A phenylalanine lay on the target's sheet, an oily ring in a neighborhood of lysines and arginines. It belonged to a plasmid stabilization system protein from Methanomicrobia, and we will follow a 92-residue minibinder modelled against that surface. None of these binders was ever made or assayed, so every structure and every effect on binding is a prediction.

Here is the target sequence: MTYRVLIGIKASKFLSTLTDNSQRRIKNKCKVLVEDPYPGQGGDKKLIERGRKSAYRLHVARSYTVFYRINENDKEVKILKITTIEQAHKLYGRLDL

And here is the starting binder: QKDKDNKEIEKGNEFFDINLSEEQMEAFKASAGRDDLKNRLLALVAYNAMDKLGEGEEAMDKIDIILFDAWYEAEQKSDEEIEEMIEEYKKQ

The predicted pose of the binder on its target:
């Protein structure tokens, strides 16, 4: 229970565009990062490594993915990007497949 | 360009007590459309990936990797290049 959770400006702007309910859901799920930002048994946190690039991800239900990095030395978690998975259909559901 | 991305991240507020300054709120209102292009691209990428791979834990893990790669690529692109990518994904 020792990590400060920070959010980048772009991720914060995206969060602000969501409904109040969606913001609460994301914030509530991210509370687990304060106590334990590392992957465990639940599968909602995982490390993604792609060549020289890496970030952890946290699923918020099946609606959003939060990408973050851990600075263990400073005990900080920095939220870098919030993406929508399920809301994509609602926003762009008339896309031709 | 990595240094530029880190500086942008370090300007954020602490998550659980997010209080955007008046300057950040005004900047947000002015720039919301610009950042929307990258978010639109990622939403299209997610939509196409879900349609191809389905739903379920294994599919979602693969979709996360696709989104991670797309996110990093989009950060290196101009708005015009992002618009071109959006049009390409609409064809899928």
């Amino acid at each position: 229970m020792t990590y400060r959770v920070l959010i980048g400006i772009k991720a914060s702007k995206f969060l602000s565009t969501l409904t109040d309910n969606s913001q609460r859901r994301i914030k509530n799920k991210c509370k687990v990062l304060v106590e334990d930002p590392y992957p465990g048994q639940g599968g909602d946190k995982k490390l993604i490594e792609r060549g020289r690039k890496s970030a952890y991800r946290l699923h918020v239900a099946r609606s959003y993915t939060v990408f973050y990095r851990i600075n263990e030395n400073d005990k900080e978690v920095k939220i870098l990007k919030i993406t929508t998975i399920e809301q994509a259909h609602k926003l762009y559901g008339r896309l031709d497949l | 360009q990595k240094d530029k991305d880190n500086k942008e991240i370090e300007k954020g507020n602490e998550f659980f007590d997010i209080n955007l300054s008046e300057e950040q709120m005004e900047a947000f209102k002015a720039s919301a459309g610009r950042d929307d292009l990258k978010n639109r691209l990622l939403a299209l990428v997610a939509y196409n990936a879900m349609d191809k791979l389905g739903e379920g834990e294994e599919a979602m893990d693969k979709i996360d990797i696709i989104l991670f790669d797309a996110w990093y690529e989009a950060e290196q692109k101009s708005d015009e290049e992002i618009e071109e990518m959006i049009e390409e994904y609409k064809k899928q």

At the outset, the binder's third helix crossed the sheet near that phenylalanine, target F67. Its second helix met the target helix running from I85 to Y92, and a short binder strand paired with the target's first strand. Each variant was built on the best binder so far, which I'll call the working design, and compared with it.

## Variant 1: E55F

We begin in the loop between the binder's second and third helices, where E55 only grazed target R62. E55F put an aromatic ring in place of the acid.

The variant came out far behind in the prediction and was dropped. It could not be placed reliably on the target. So faint a contact hardly explains so large a loss, though an exposed loop near an arginine may have suited an acid better than a hydrophobic ring.

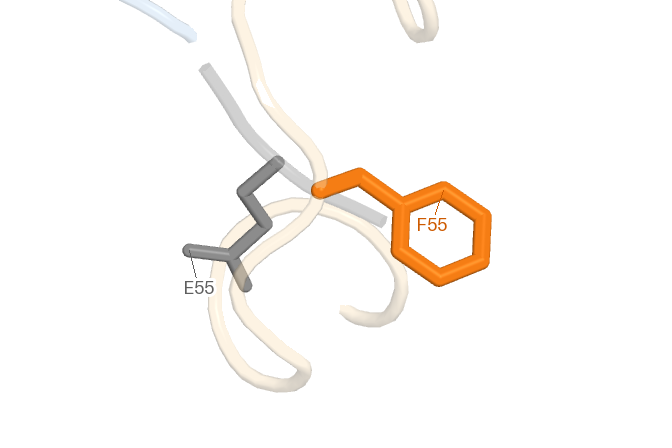
E55F laid onto the earlier pose, with the old side chain gray and the new one orange; target residues, blue in other close-ups, are too distant to appear. Each close-up shows one of several predicted models, with close polar atoms joined by dashes; the text follows the consensus of the predictions, so the two can differ.

## Variant 2: K29R and D35E

Two conservative changes came together in the binder's second helix. K29R altered a lysine with no lasting target contact, and D35E lengthened an aspartate that just brushed target K10 and K13.

The pair was predicted to be helpful, and both entered the working design. Binder R29 still had no regular partner, but E35 rested against target K10, and binder E55 settled against target R62. The longer acid may have reached the lysine more easily, although neither change can be credited alone.

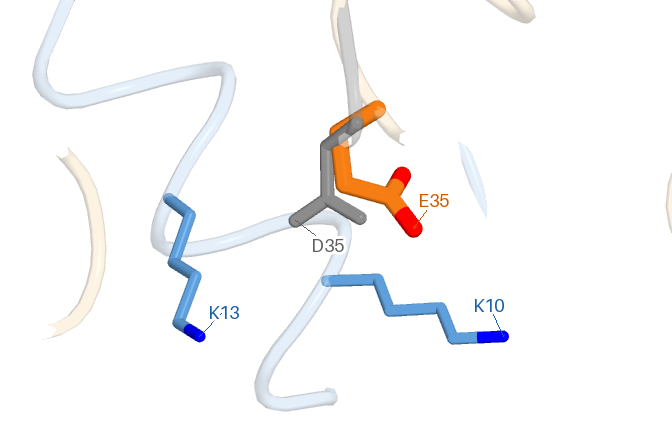
D35E with target K10 and K13.

## Variant 3: S31W and Y47L

In the same helix, S31W enlarged a serine that made no consistent contact. Y47L replaced a tyrosine that lay against target Y92 and G93 and hydrogen-bonded to the Y92 backbone.

Together they were expected to hurt badly, and neither was kept. Binder W31 leaned on target K13, L47 touched target A88 and H89, and binder R40 met target Y92. Leucine cannot supply tyrosine's hydrogen bond, which is one plausible cause, but the bulky tryptophan could also have been responsible.

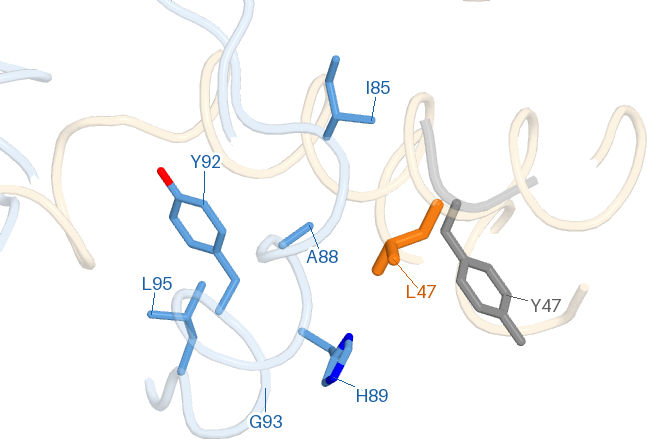
Y47L among target I85, A88, H89, Y92, G93 and L95.

## Variant 4: M25Y

Binder M25, early in the second helix, had no settled contact with the target. M25Y exchanged its flexible chain for a phenol ring.

This one came out behind in the prediction, so methionine stayed. The tyrosine reached target S16, while binder E55 lost its contact with target R62. Perhaps the rigid ring fitted only by nudging the rest of the binder. Notice that gaining a contact did not mean gaining predicted affinity.

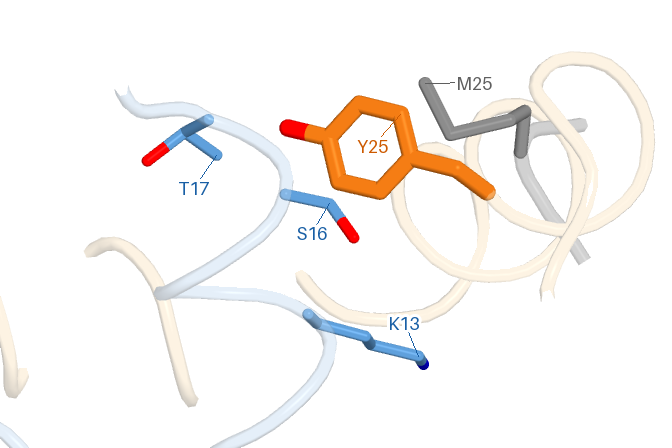
M25Y near target K13, S16 and T17.

## Variant 5: F68Q

Now to the third helix, where binder F68 sat among target I48, R50, K53, S54, A55 and F67. F68Q replaced the ring with a polar amide.

The change was predicted to be very harmful and was discarded. No dependable bound arrangement emerged. The phenylalanine had probably filled a pocket walled by nonpolar groups, including the carbon stems of arginine and lysine. Glutamine would cover less of that surface and bring a polar group into it.

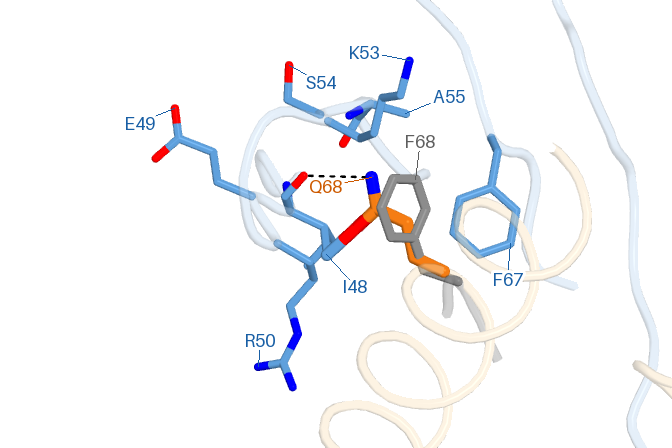
F68Q with target I48, E49, R50, K53, S54, A55 and F67.

## Variant 6: D64Q

One helical turn away, binder D64 formed a salt bridge with target R57 and a hydrogen bond with target H59. D64Q made the side chain longer and neutral.

The prediction put this variant behind, and the aspartate remained. Glutamine hydrogen-bonded to target R57, H59 and T65, but the salt bridge was gone, as were the contacts of binder Y47 with target G93 and binder E55 with target R62. Neutral hydrogen bonds apparently could not replace a negative charge beside the arginine.

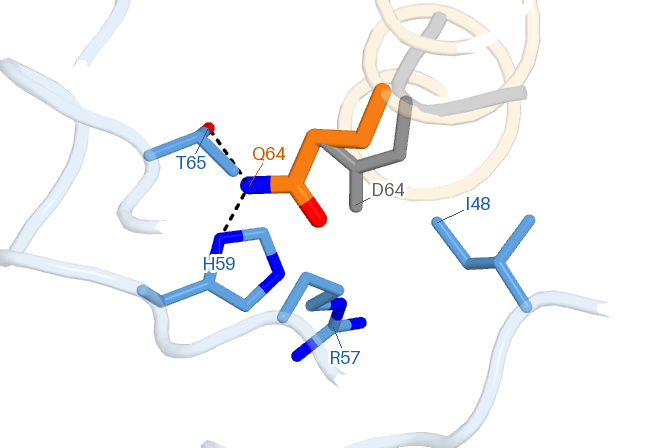
D64Q beside target I48, R57, H59 and T65.

## Variant 7: E75K

Farther along that helix, binder E75 formed a salt bridge with target K10. E75K reversed its charge.

The reversal was predicted to be harmless, though no improvement, and the working design stood. The lysine found no stable partner, and binder E55 again slipped off target R62. The bridge to K10 was probably worth little, as is common for ion pairs that water can reach.

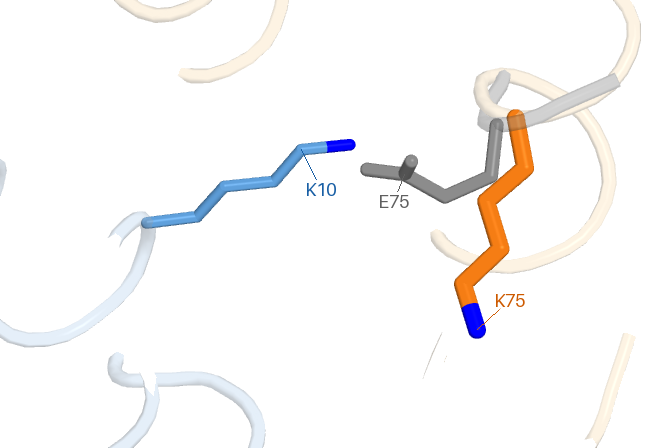
E75K and target K10.

## Variant 8: F16V

On the binder's short strand, F16 pressed against target V5, K27, C30, K31 and V34. F16V substituted a much smaller, branched side chain.

It came out ahead in the prediction and joined the working design. The binder shifted, and V16 made a backbone hydrogen bond with target I7. The earlier backbone pairings of binder N13 with target I7 and binder F15 with target V5 disappeared, along with the bridge from binder E14 to target R4. Meanwhile the binder's N-terminus engaged: Q1 touched target R52, K2 bridged to target E49, and D5 bridged to target R52.

Valine favors strand geometry, and it may have allowed a better pairing register. With so much rearranged, the benefit need not have come from its own contacts.

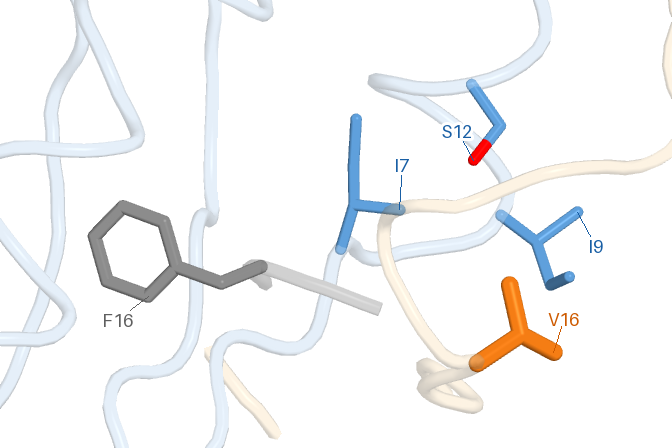
F16V with target I7, I9 and S12, the old binder laid onto the new pose.

## Variant 9: D51K

D51K turned an acid into a base late in the binder's second helix, where the aspartate had no persistent target contact.

The variant came out level in the prediction and was not adopted. Lysine was equally unengaged. Around target Y92, binder L44 and Y47 took over from R40 and A43. Charge presumably mattered little at a position without a partner.

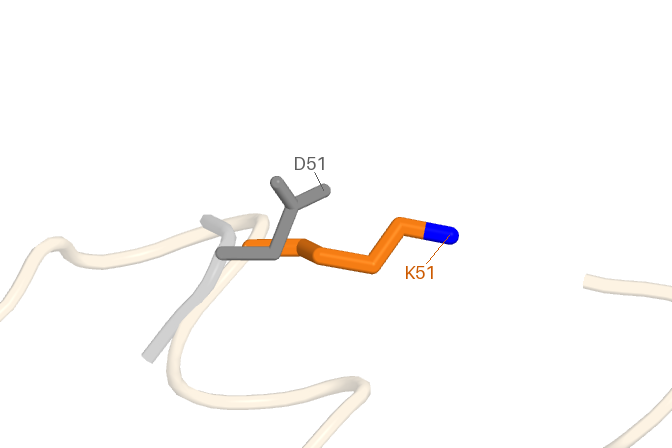
D51K, with no target residue near enough to draw.

## Variant 10: K2Q

Near the binder's N-terminus, K2 formed a salt bridge with target E49 and lay against target R52. K2Q removed its charge.

This was expected neither to help nor to hurt, and lysine was retained. Glutamine still touched R52 but gave up the bridge, and binder N6 and Y72 lost hydrogen bonds to target R69. An ion pair at a presumably mobile chain end seems to have added little.

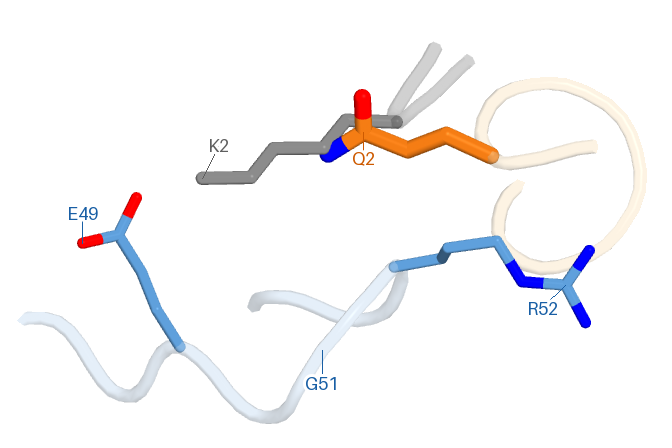
K2Q near target E49, G51 and R52.

## Variant 11: N6E and D64E

N6E changed a first-helix asparagine that hydrogen-bonded to target S54 and R69. With it, D64E lengthened the third-helix acid that engaged target R57, H59 and T65.

Predicted binding stayed about the same, and neither change was carried forward. Binder E6 still bonded to S54 and R69. E64 kept the R57 bridge and the H59 bond and touched target I48, although it no longer bonded to T65 and binder D61 lost its bridges to target K46 and R57. Set beside D64Q, this suggested that charge mattered more than length, with the caution that N6E could have masked an effect.

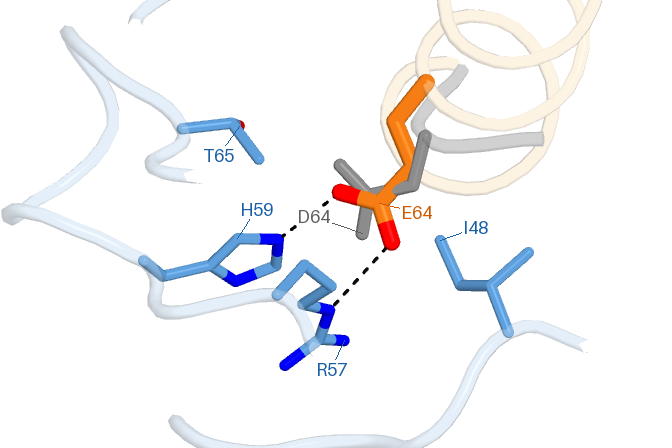
D64E with target I48, R57, H59 and T65.

## Variant 12: W71Y

Binder W71, in the third helix, covered target F67, L80 and K81. W71Y offered a smaller aromatic side chain.

The prediction was essentially a tie, so tryptophan stayed. Tyrosine held on to L80 and K81, while binder L67 picked up target F67. Binder V16 also reached target I9, and at target R69 a bridge from binder D3 replaced hydrogen bonds from N6 and Y72. A smaller ring was seemingly enough, perhaps with help from its neighbors.

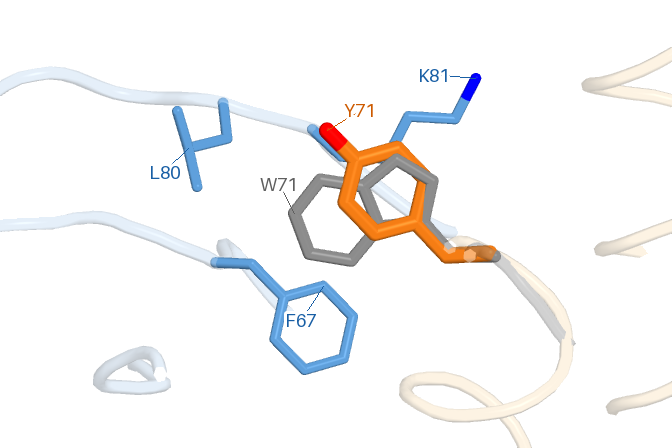
W71Y against target F67, L80 and K81.

## Variant 13: D36I

Back in the second helix, binder D36 had no sustained contact with the target. D36I made that position hydrophobic.

The change was predicted to be helpful and became part of the working design. Isoleucine rested on target T17. Binder N13 gained contact with target G8 and a hydrogen bond to the target K10 backbone, and binder V16 met target I9. In exchange, binder I18 lost its backbone bond to target V5, and binder M25 left target L15 and S16. Threonine's methyl group plausibly offered isoleucine a small nonpolar patch that aspartate could not use.

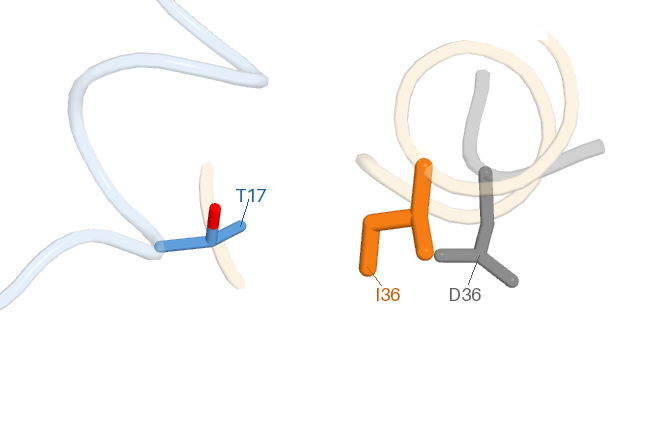
D36I next to target T17.

## Variant 14: N6H

N6H placed an imidazole ring in the binder's first helix, where the asparagine hydrogen-bonded to target S54 and R69.

The variant landed neither ahead nor behind in the prediction and was set aside. Histidine lost the bonds to S54 but kept its packing and a backbone hydrogen bond with R69, while binder Y47 gained target L95. The asparagine's side-chain bonds therefore looked dispensable.

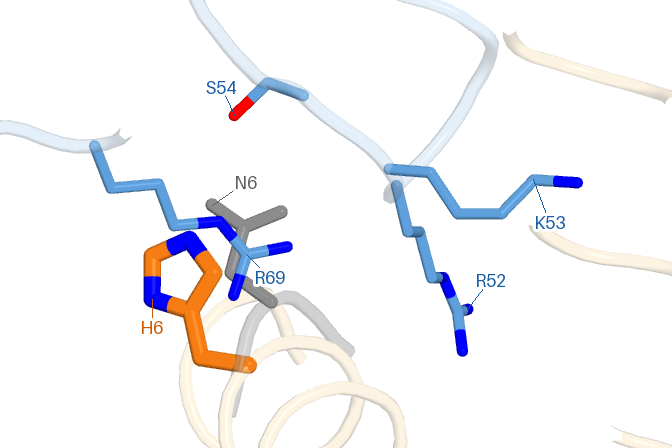
N6H with target R52, K53, S54 and R69.

## Variant 15: A43D

Binder A43, in the second helix, sat against target A88. A43D introduced a charge at this small nonpolar contact.

It was predicted to be harmless, with no gain, and alanine remained. The aspartate only skimmed target T84 and Q87. Binder L44 lost target Y92, binder Y47 lost target H89, and binder Y72 lost its bond to target R69. The contacts do not explain why these losses cost so little.

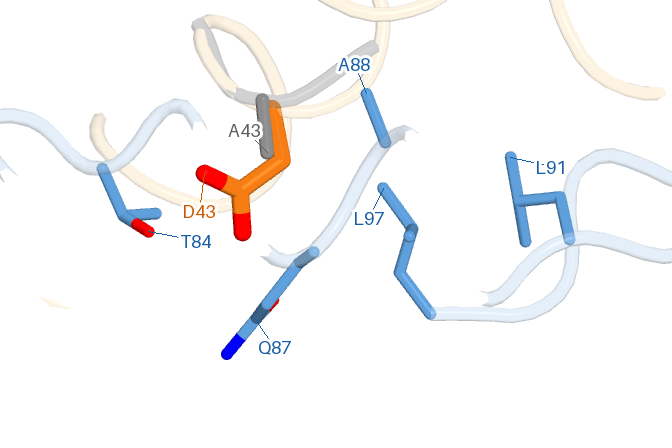
A43D among target T84, Q87, A88, L91 and L97.

## Variant 16: N13L and I65A

N13L replaced a binder loop residue that touched target G8 and K10 and hydrogen-bonded to the backbone of target I9 and K10. I65A trimmed a third-helix residue lying against target R50.

The pair drew level with the working design in the prediction and was not kept. Leucine retained only the K10 contact, and alanine still reached R50. Binder A43, Y47 and M60 lost their respective contacts with target A88, H89 and I85. Neither original side chain seemed essential, unless opposing effects cancelled.

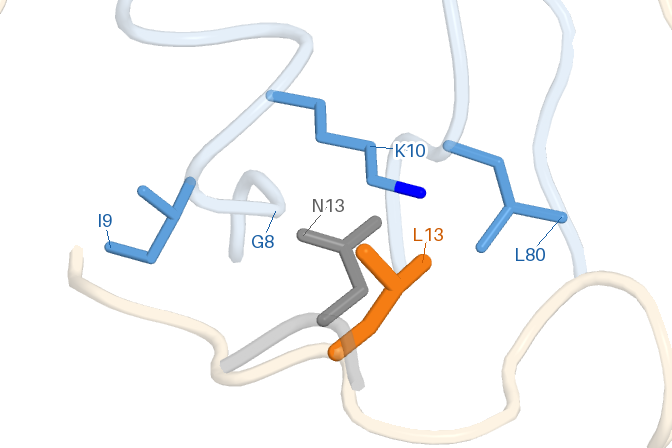
N13L near target G8, I9, K10 and L80.

## Variant 17: N13Q and W71Y

N13Q lengthened the same loop amide beside target G8, I9 and K10. It came with W71Y, at the ring covering target F67, L80 and K81.

No real difference in binding was expected, and the working design was unchanged. Glutamine preserved the asparagine's contacts, while tyrosine kept only K81. Binder I18 regained its backbone bond to target V5 and binder L42 touched target T83, but binder V16 left target I9 and binder R29 lost a bond to target S16. Both changes conserved the original chemistry, which may be why they were tolerated.

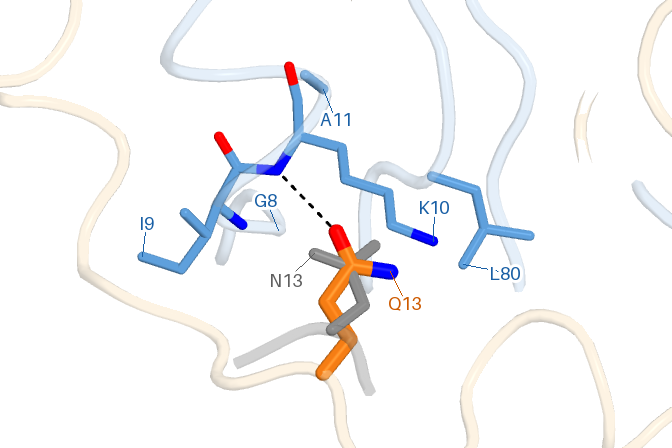
N13Q with target G8, I9, K10, A11 and L80.

## Variant 18: M60A

Early in the third helix, binder M60 leaned on target I85. M60A cut it back to a methyl group.

The truncation was predicted to be neutral and was not taken up. Alanine had no lasting contact with the target, so the methionine's touch on I85 had probably been peripheral.

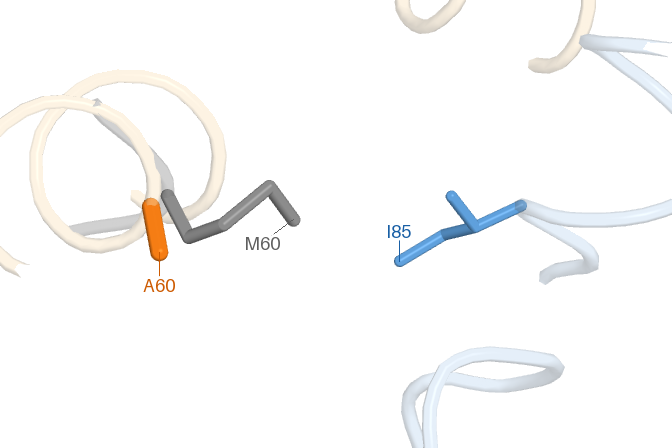
M60A and target I85.

## Variant 19: N13V

N13V put a branched, nonpolar side chain in the binder loop, replacing the amide that met target G8 and bonded to the backbone of target I9 and K10.

The prediction rated it about even, and asparagine stayed. Valine scarcely reached I9; binder V16 lost its contact with that residue, and binder M25 gained one with target S16. Like the other variants here, this suggested a permissive position.

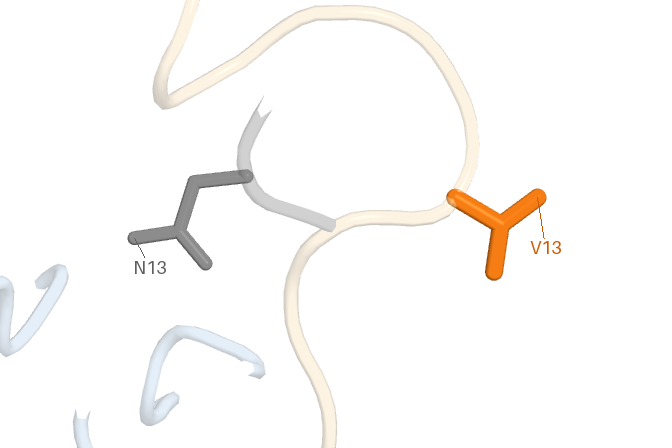
N13V, with the old binder laid onto the new pose and no target residue close enough to show.

## What the predictions favored

The best design overall carried F16V, K29R, D35E and D36I. It came out far ahead of the start in the prediction, with a confidently modelled interface.

Its sequence was: QKDKDNKEIEKGNEFVDINLSEEQMEAFRASAGREILKNRLLALVAYNAMDKLGEGEEAMDKIDIILFDAWYEAEQKSDEEIEEMIEEYKKQ

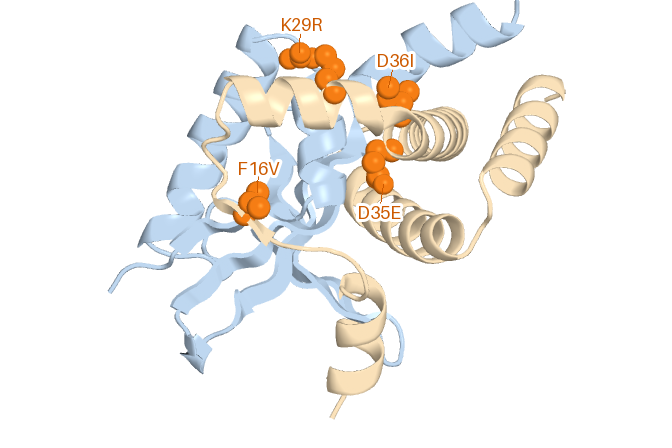
The whole final complex, with the target pale blue, the binder pale orange and the side chains that differ from the start as orange spheres.

So what did this target want? On the binder's third helix, the predictions favored a hydrophobic ring at position 68, in the pocket by target I48 and F67, and an acid at 64, facing target R57 and H59. Either tryptophan or tyrosine served at binder position 71. On the binder's strand, they preferred valine to phenylalanine at 16, with its backbone paired to target I7.

Along the binder's second helix, they favored nonpolar isoleucine at 36, against target T17. Glutamate at 35, by target K10 and K13, and arginine at 29, finally beside target S16 and T17, were supported only as a pair. Tyrosine at 47, against target A88, H89 and Y92, looked worth keeping, though it was never changed alone.

The changes to avoid, by these predictions, were a polar amide at binder position 68, loss of the charge at 64, phenylalanine in place of the acid at 55, tyrosine at 25, and S31W combined with Y47L. Binder positions 2, 6, 13, 43, 51, 60, 65 and 75 accepted the substitutions tried, which left room for variation once the pocket was filled and target R57 had its acid.